Target, ribonucleoside-diphosphate reductase from Enterovirga sp. DB1703 (possibly just one domain of it): MTRSRLPQRRICERFDMTRGNIGYAVTVGFDGSSPREIFVSTHRNTGEMTALARDAAILASLALQYGCPLHVMQAALTRESDGTAAGLAGAVIDQIIERGIAA

Starting design, a 92-residue minibinder: SKLYEELQKEFDEFVDLFEEKYGNLPELKGNPKKFAEAMDKFAEKVAKEEGIEYGGISGHPDIDGEPEFNMYVPKDAKKFLELIKILIKRLQ

Co-folded model of the target and the binder:
């Protein structure tokens, strides 16, 4: 299994989202037409929450670079009983898919 | 996605030309963030003159200290490709 890294000069898409009264900037980096990186930053400076969001994005990026599709990650992450994302990582991936960024 | 591949190619060319022309300026040399800010300001100015939506350029060093540059694609990606080609011409 081989990691697909992004080029150092990369095309990206970016959007904002809100969850729990916290604003997040989400960036999706591409290798050609394939999403390979997700970056999440917060508009509010909350150290622990920021670190957790960054770590989730790093792990999602590694998964993408090793060939895990977004929809597989979406299905694997924690859901509430009504089917909505239980956590930030799931919410971010839901938004990327809903916005058509990966298609 | 042929569009995104073409955007990638033109972005690479733009960065190469900008570095050739301005890469030795003391305030930019070895500073990926400031170098990206310079490219961003240049592109923003040209985009405003041409009336083309511009998504932004940012940069930072990666874990190895090498420059990493992002170009953010706006909603009208085809028009944005025209802008990048204009940027390249302005540097030549």
């Amino acid at each position: 299994m081989t990691r697909s890294r992004l080029p150092q000069r990369r095309i990206c898409e970016r959007f904002d989202m809100t969850r729990g009264n916290i604003g997040y900037a989400v960036t999706v980096g591409f290798d050609g037409s394939s999403p390979r990186e997700i970056f999440v930053s917060t508009h509010r400076n909350t150290g622990e929450m920021t670190a957790l969001a960054r770590d989730a994005a790093i792990l999602a990026s590694l998964a993408l670079q090793y060939g895990c599709p977004l929809h597989v990650m979406q299905a694997a992450l924690t859901r509430e009983s009504d089917g909505t994302a239980a956590g930030l990582a799931g919410a971010v991936i839901d938004q990327i898919i809903e916005r058509g960024i990966a298609a | 996605s042929k569009l995104y591949e073409e955007l990638q190619k033109e972005f690479d060319e733009f960065v190469d030309l900008f570095e050739e022309k301005y890469g030795n300026l003391p305030e930019l040399k070895g500073n990926p963030k400031k170098f990206a800010e310079a490219m961003d300001k240049f592109a923003e100015k040209v985009a405003k003159e041409e009336g083309i939506e511009y998504g932004g350029i940012s940069g930072h060093p990666d874990i190895d200290g090498e420059p990493e540059f992002n170009m953010y694609v706006p909603k009208d990606a085809k028009k944005f490709l025209e802008l990048i080609k204009i940027l390249i011409k302005r540097l030549q």

The site centres on a target strand running from R9 to R14. The binder's second strand pairs with it, with F69, M71 and V73 making backbone hydrogen bonds to target Q8, R10 and C12. The binder's first helix lies alongside, placing Y4, L7, Q8 and F11 against target I11, and D16 and E19 in salt bridges with target R9. Every structure and outcome here is an in silico prediction from a model's assessment of the interface, not a measurement. All edits are to the binder, and each step is compared with the best design so far.

Step 1 is Q8D+Y72H, and its predicted effect is strongly negative. Binder Q8 hydrogen-bonds to the backbone of target R9 and touches I11, while binder Y72 covers target C12, R14 and T27. Both replacements are smaller and may fall short of those partners, but the variant cannot be placed reliably, so there are no new contacts to judge them by.

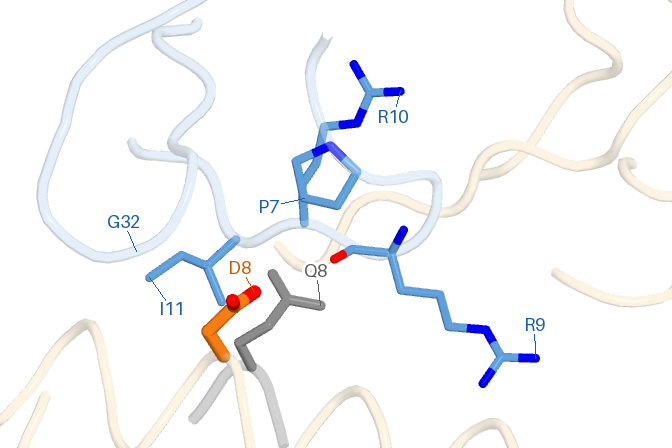
Q8D near target P7, R9, R10, I11 and G32, with the old side chain gray, the new one orange and the target's residues blue. The close-ups each come from a single predicted structure, whose polar contacts are dashed; the text follows the consensus of the predictions, so the two can differ.

Step 2, E68V+M71F, ranks about level with the start. On the binder's second strand, valine trades the salt bridge to target R10 for packing against target Q8 and R10. Phenylalanine keeps methionine's backbone bonds and its contact with target I11, so the strand pairing survives.

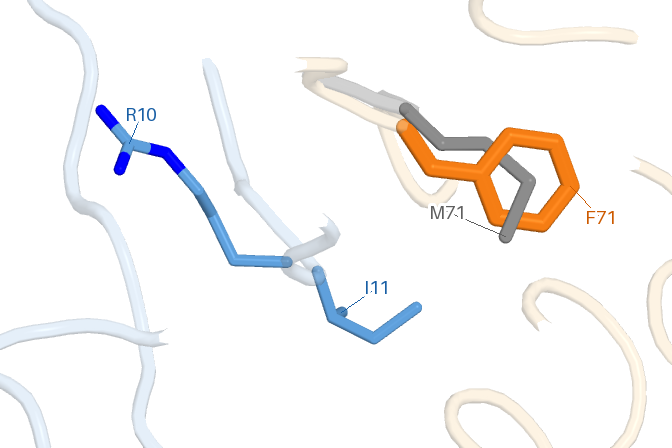
M71F beside target R10 and I11.

In step 3, V15I+Y72L, predicted binding is weaker. Binder I15 rests on target R9 as valine does. Binder L72 still meets target C12 and R14 but exchanges T27 for E13, and binder L7 loses target I11. Leucine may cover the strand less well than a flat ring, though the two edits are not separated here.

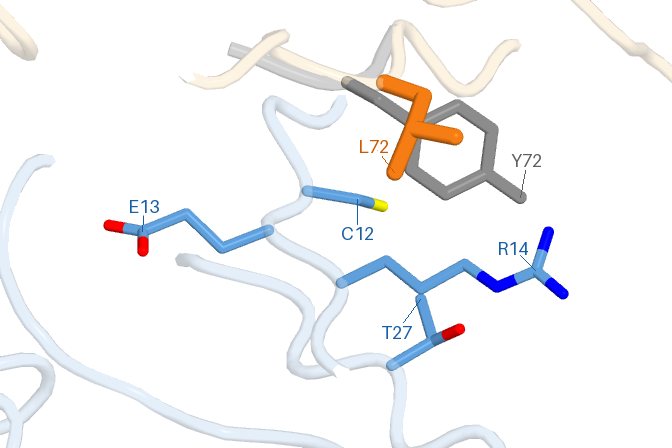
Y72L with target C12, E13, R14 and T27.

Step 4 takes E68V alone, and the ranking barely moves. The salt bridge to target R10 again gives way to packing on target Q8 and R10. Either that charge pair is worth little, as exposed ones often are, or the packing makes up for it.

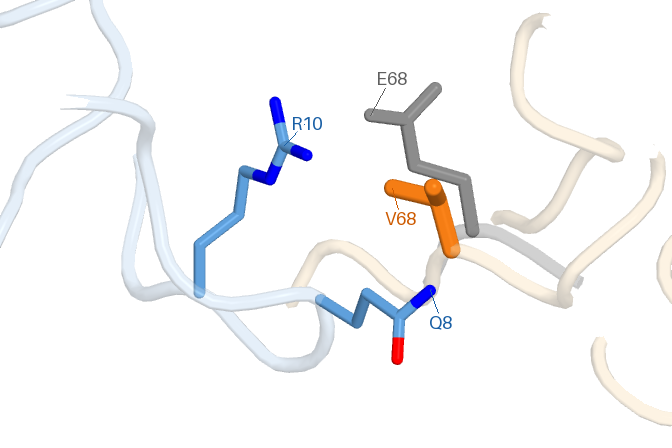
E68V next to target Q8 and R10.

F69P, in step 5, is expected to reduce affinity. Binder F69 makes backbone bonds to target Q8 and R10, whereas proline, which has no amide hydrogen to donate, keeps only the one to R10. Binder E68 also loses its salt bridge. New ones form, from binder D62 to target R10 and binder D64 to target R3, but apparently do not repay the damaged pairing.

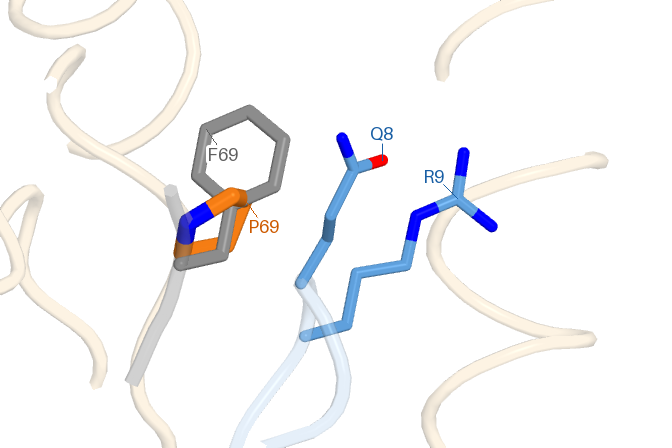
F69P near target Q8 and R9.

For step 6, D62L, the predicted effect is neutral. On the binder's first strand, a hydrogen bond to target Q8 becomes a nonpolar contact with the same residue. Either seems acceptable there.

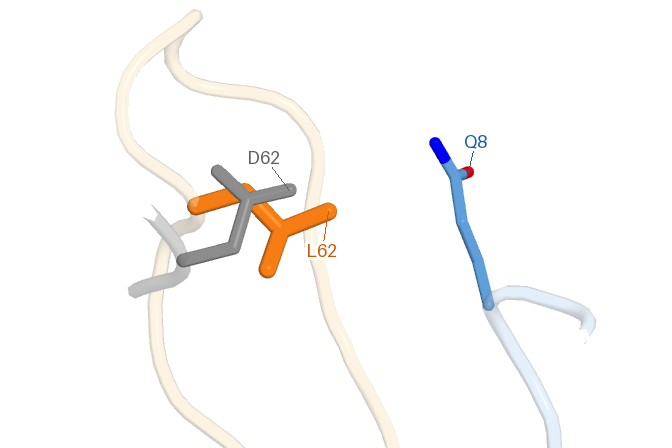
D62L beside target Q8.

Step 7, D16S+Y72H, scores below the starting design. Serine reduces the binder helix's salt bridge with target R9 to a hydrogen bond, and histidine only grazes target C12, R14 and T27, where tyrosine packs. Either loss could account for the drop.

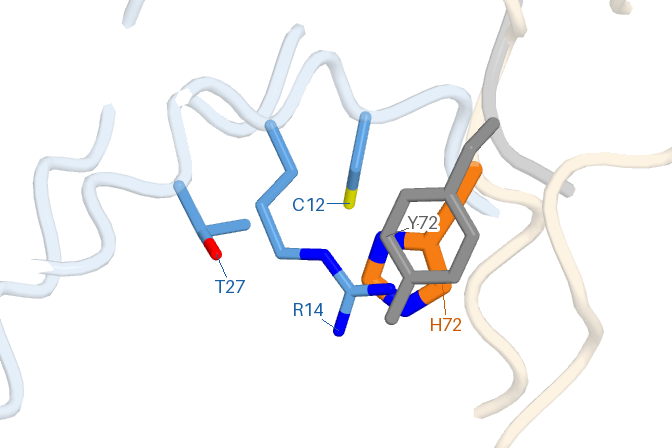
Y72H with target C12, R14 and T27.

D12N+M71N is step 8, and predicted binding is essentially unchanged. Binder N12 keeps its backbone bond to target R9 and adds some packing there. Binder N71 retains both the strand pairing and the contact with target I11. The bonds at these positions come from the main chain, which may be why the swaps are tolerated.

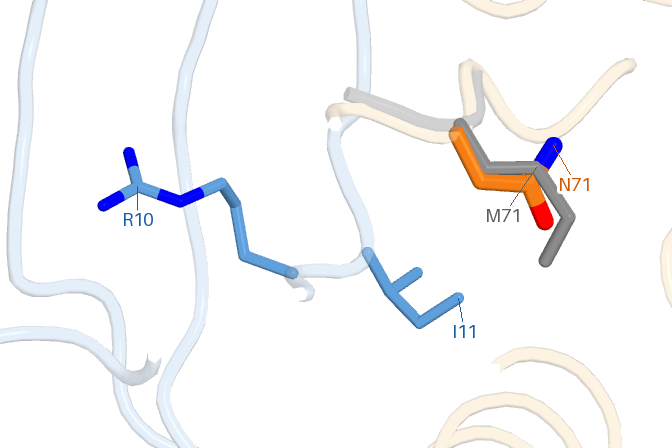
M71N beside target R10 and I11.

Step 9 combines L7F+V15I and ranks much like the start. The two larger side chains on the binder helix keep their partners, target I11 and R9 respectively. Around them, binder Q8 slips off target I11 and binder E19 loses its salt bridge to target R9, so any benefit of the extra bulk may be cancelled.

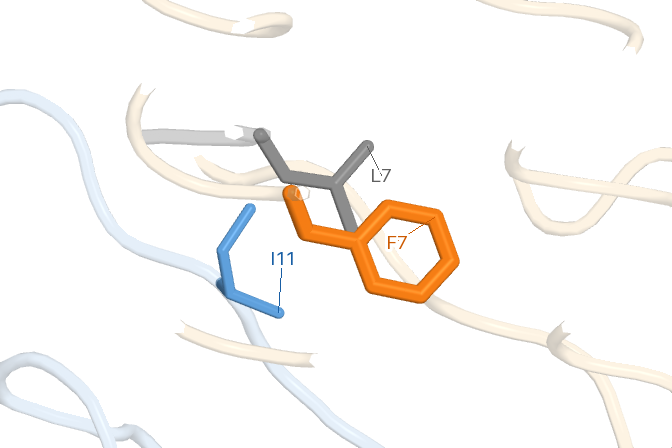
L7F against target I11.

Q8H, step 10, makes no clear difference to predicted affinity. Histidine preserves the hydrogen bond to the backbone of target R9 and packs on target P7 instead of I11, while binder D12 gains a salt bridge to R9. It looks like an even trade.

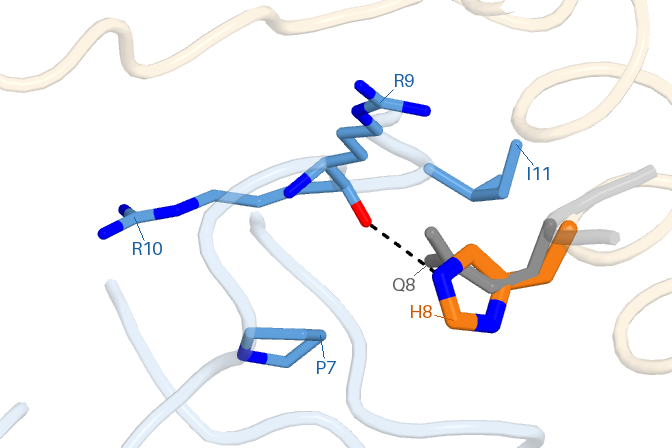
Q8H among target P7, R9, R10 and I11.

Step 11, Y72R, ranks lower. Arginine still touches target C12 and R14, but it gives up T27 and brings a positive charge close to R14. Binder Q8 and M71 also lose target I11, and binder N70 loses target C12. This single edit shows that position 72 matters, probably through both lost coverage and repulsion.

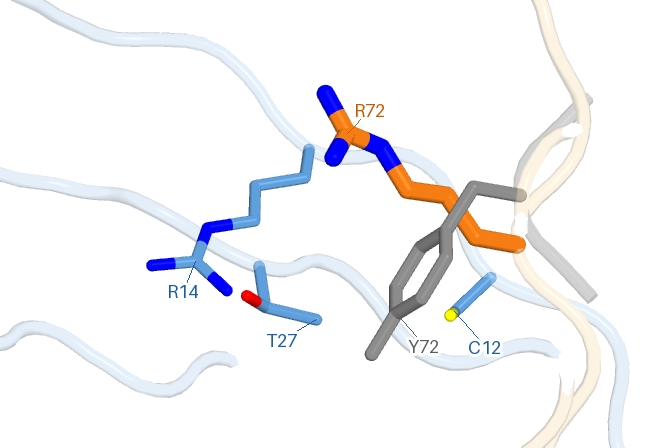
Y72R with target C12, R14 and T27.

With P67D in step 12, the prediction stays about where it is. Proline and aspartate both merely brush target Q8 from the binder's second strand, so there is little to gain or lose.

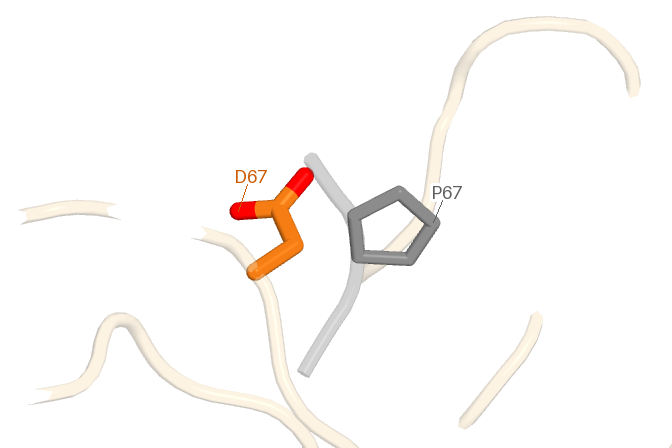
P67D, with no target residue close enough to be drawn.

Step 13, P67Q+M71D, scores far below the start. No trustworthy bound arrangement emerges. Binder P67 is peripheral and tolerates aspartate, so suspicion falls on position 71, where a charge would sit against hydrophobic target I11. Aspartate is also a poor strand former, but neither edit is tested alone.

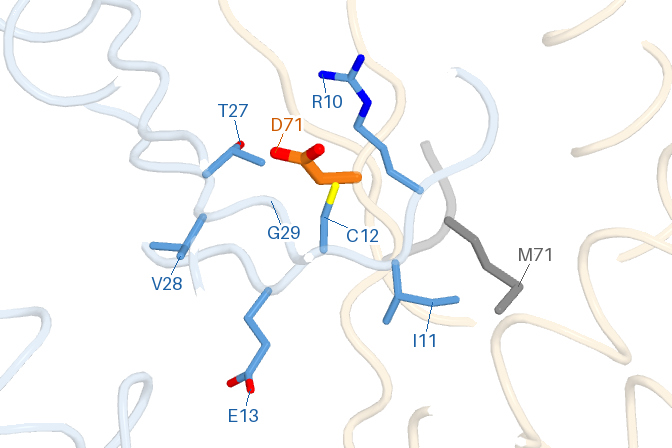
M71D laid onto the earlier design's pose, with target R10, I11, C12, E13, T27, V28 and G29.

Step 14 brings Y4R+D16W, and the predicted effect is negative. Binder Y4 packs on target I11, E13 and F30 and hydrogen-bonds to E13. Arginine drops I11, keeps F30, forms a salt bridge with E13 and reaches the backbone of target I101. Tryptophan at 16 makes no lasting contact, forfeiting the salt bridge to target R9, and binder D12 loses its backbone bond to R9 too. The weakened hold on R9 is a plausible cause.

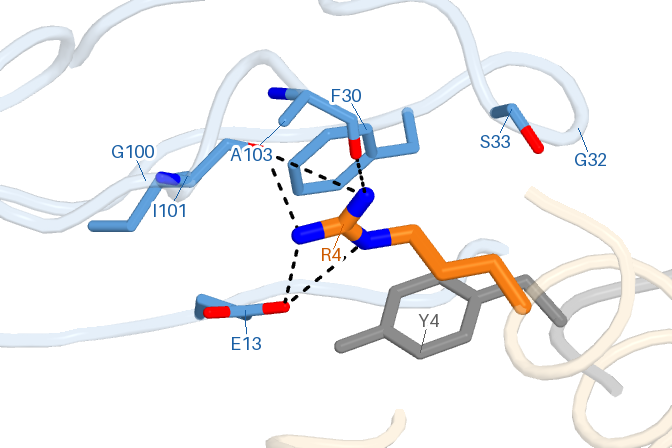
Y4R with target E13, F30, G32, S33, G100, I101 and A103.

In step 15, L7F alone is expected to enhance affinity. Like leucine, phenylalanine packs on target I11, and the larger ring may cover it better. Binder Q8 and M71 leave I11, and Q8 moves its hydrogen bond from the backbone of target R9 to that of G32. Binder D12 gains a salt bridge with target R9, and binder V73 meets target E13. The contrast with step 9 suggests that V15I masks the benefit there. L7F is carried forward as the best design so far.

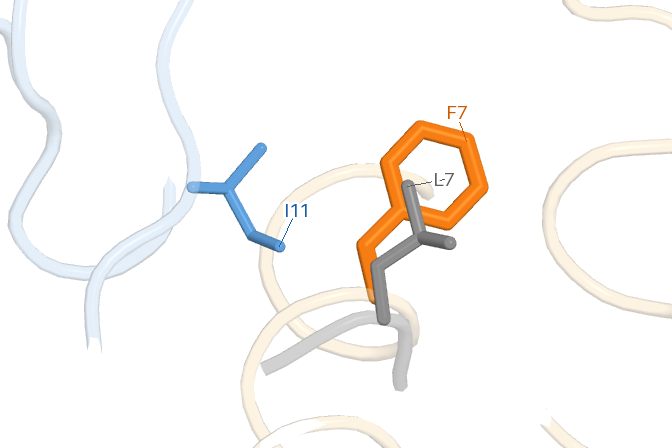
L7F against target I11.

Step 16 adds M71N+Y72W, and predicted binding is much weaker. Before the edits, binder M71 pairs with target R10 and C12, and binder Y72 packs on target C12 and R14. Afterwards the model finds no dependable pose. Asparagine is tolerated in step 8, which points toward the bulky tryptophan, though the background differs and the combination may be responsible.

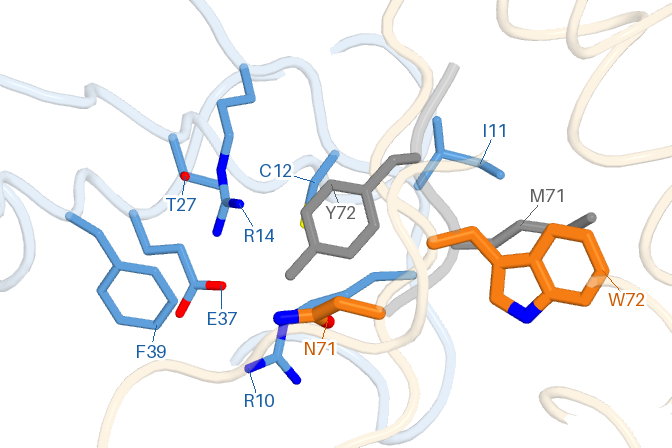
M71N+Y72W with target R10, I11, C12, R14, T27, E37 and F39.

Step 17, G59L+E68V, ranks higher than the L7F design. Glycine 59, on the binder's first strand, has no stable target contact, while leucine reaches target P7. Binder V68 exchanges the salt bridge with target R10 for packing on R9 and R10. Binder P32 now also touches target P7, binder E19 moves from target R9 to L6, and binder Q8 returns to the backbone of target R9. New nonpolar contact with this target loop is a likely reason for the gain. E68V is neutral in the starting design, hinting at G59L, but the leucine is never tried alone. Both edits join L7F in the best design so far.

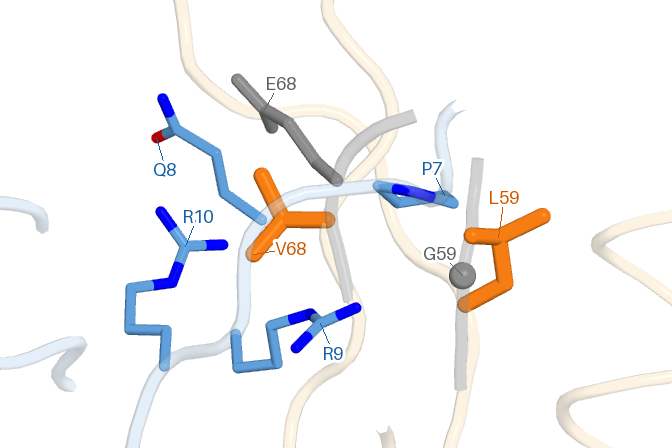
G59L+E68V with target P7, Q8, R9 and R10.

Y4K, step 18, scores on a par with that design. Lysine gives up tyrosine's contact with target I11 but keeps F30, turns the hydrogen bond with E13 into a salt bridge, and reaches target S33 and the backbone of I101. These changes seem to balance, and tyrosine stays.

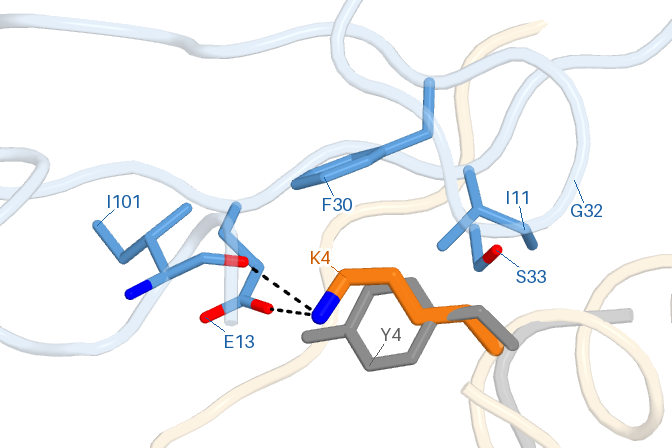
Y4K with target I11, E13, F30, G32, S33 and I101.

Step 19, E5N, leaves predicted affinity about the same. Both side chains touch target G32 from the start of the binder helix. Asparagine adds a hydrogen bond to the backbone of target S33 without evident benefit, and the edit is not kept.

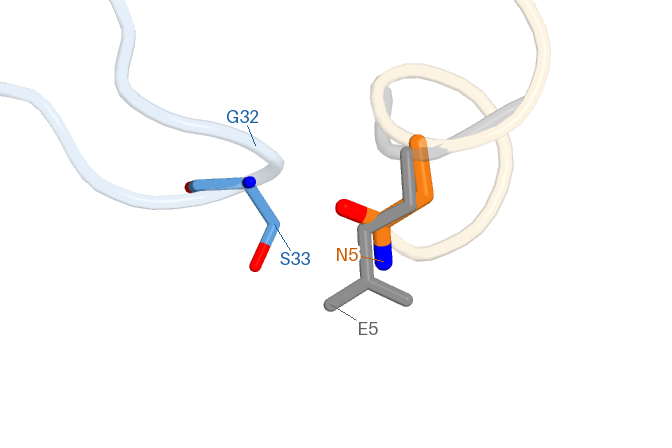
E5N beside target G32 and S33.

The best design overall is L7F+G59L+E68V, which ranks far above the start and has a confidently modelled interface: SKLYEEFQKEFDEFVDLFEEKYGNLPELKGNPKKFAEAMDKFAEKVAKEEGIEYGGISLHPDIDGEPVFNMYVPKDAKKFLELIKILIKRLQ

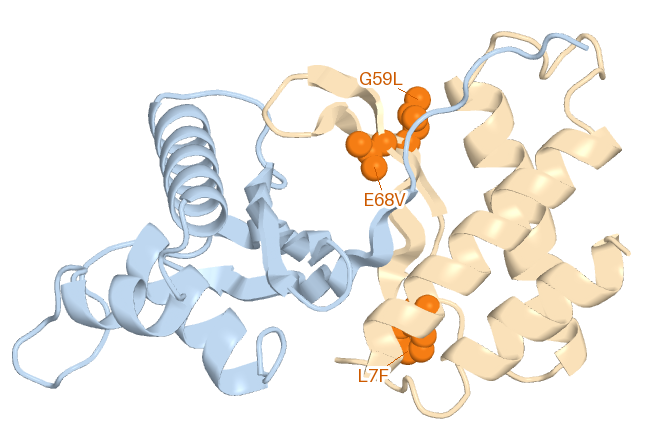
The whole final complex, with the target pale blue, the binder pale orange and the side chains that differ from the start as orange spheres.

For this target, the predictions favor an intact strand pairing through binder positions 69, 71 and 73, without proline at 69. Position 71 can take methionine, phenylalanine or, in one setting, asparagine, while aspartate is suspect. Tyrosine is preferred at 72, over target C12 and R14. Arginine there ranks lower on its own, and so does every combination containing histidine, leucine or tryptophan at that position.

On the binder helix, the predictions favor phenylalanine at 7 against target I11, with valine left at 15. Aspartate at 16 looks worth keeping opposite target R9, since both variants that remove it rank lower, though each carries a second edit. Position 4 accepts tyrosine or lysine by target E13 and F30, and position 8 accepts glutamine or histidine to bond with the target backbone, with aspartate again doubtful. Leucine at 59 together with valine at 68 is favored, extending nonpolar contact along target P7, R9 and R10. The single edits tried at binder positions 5, 62 and 67 make little predicted difference.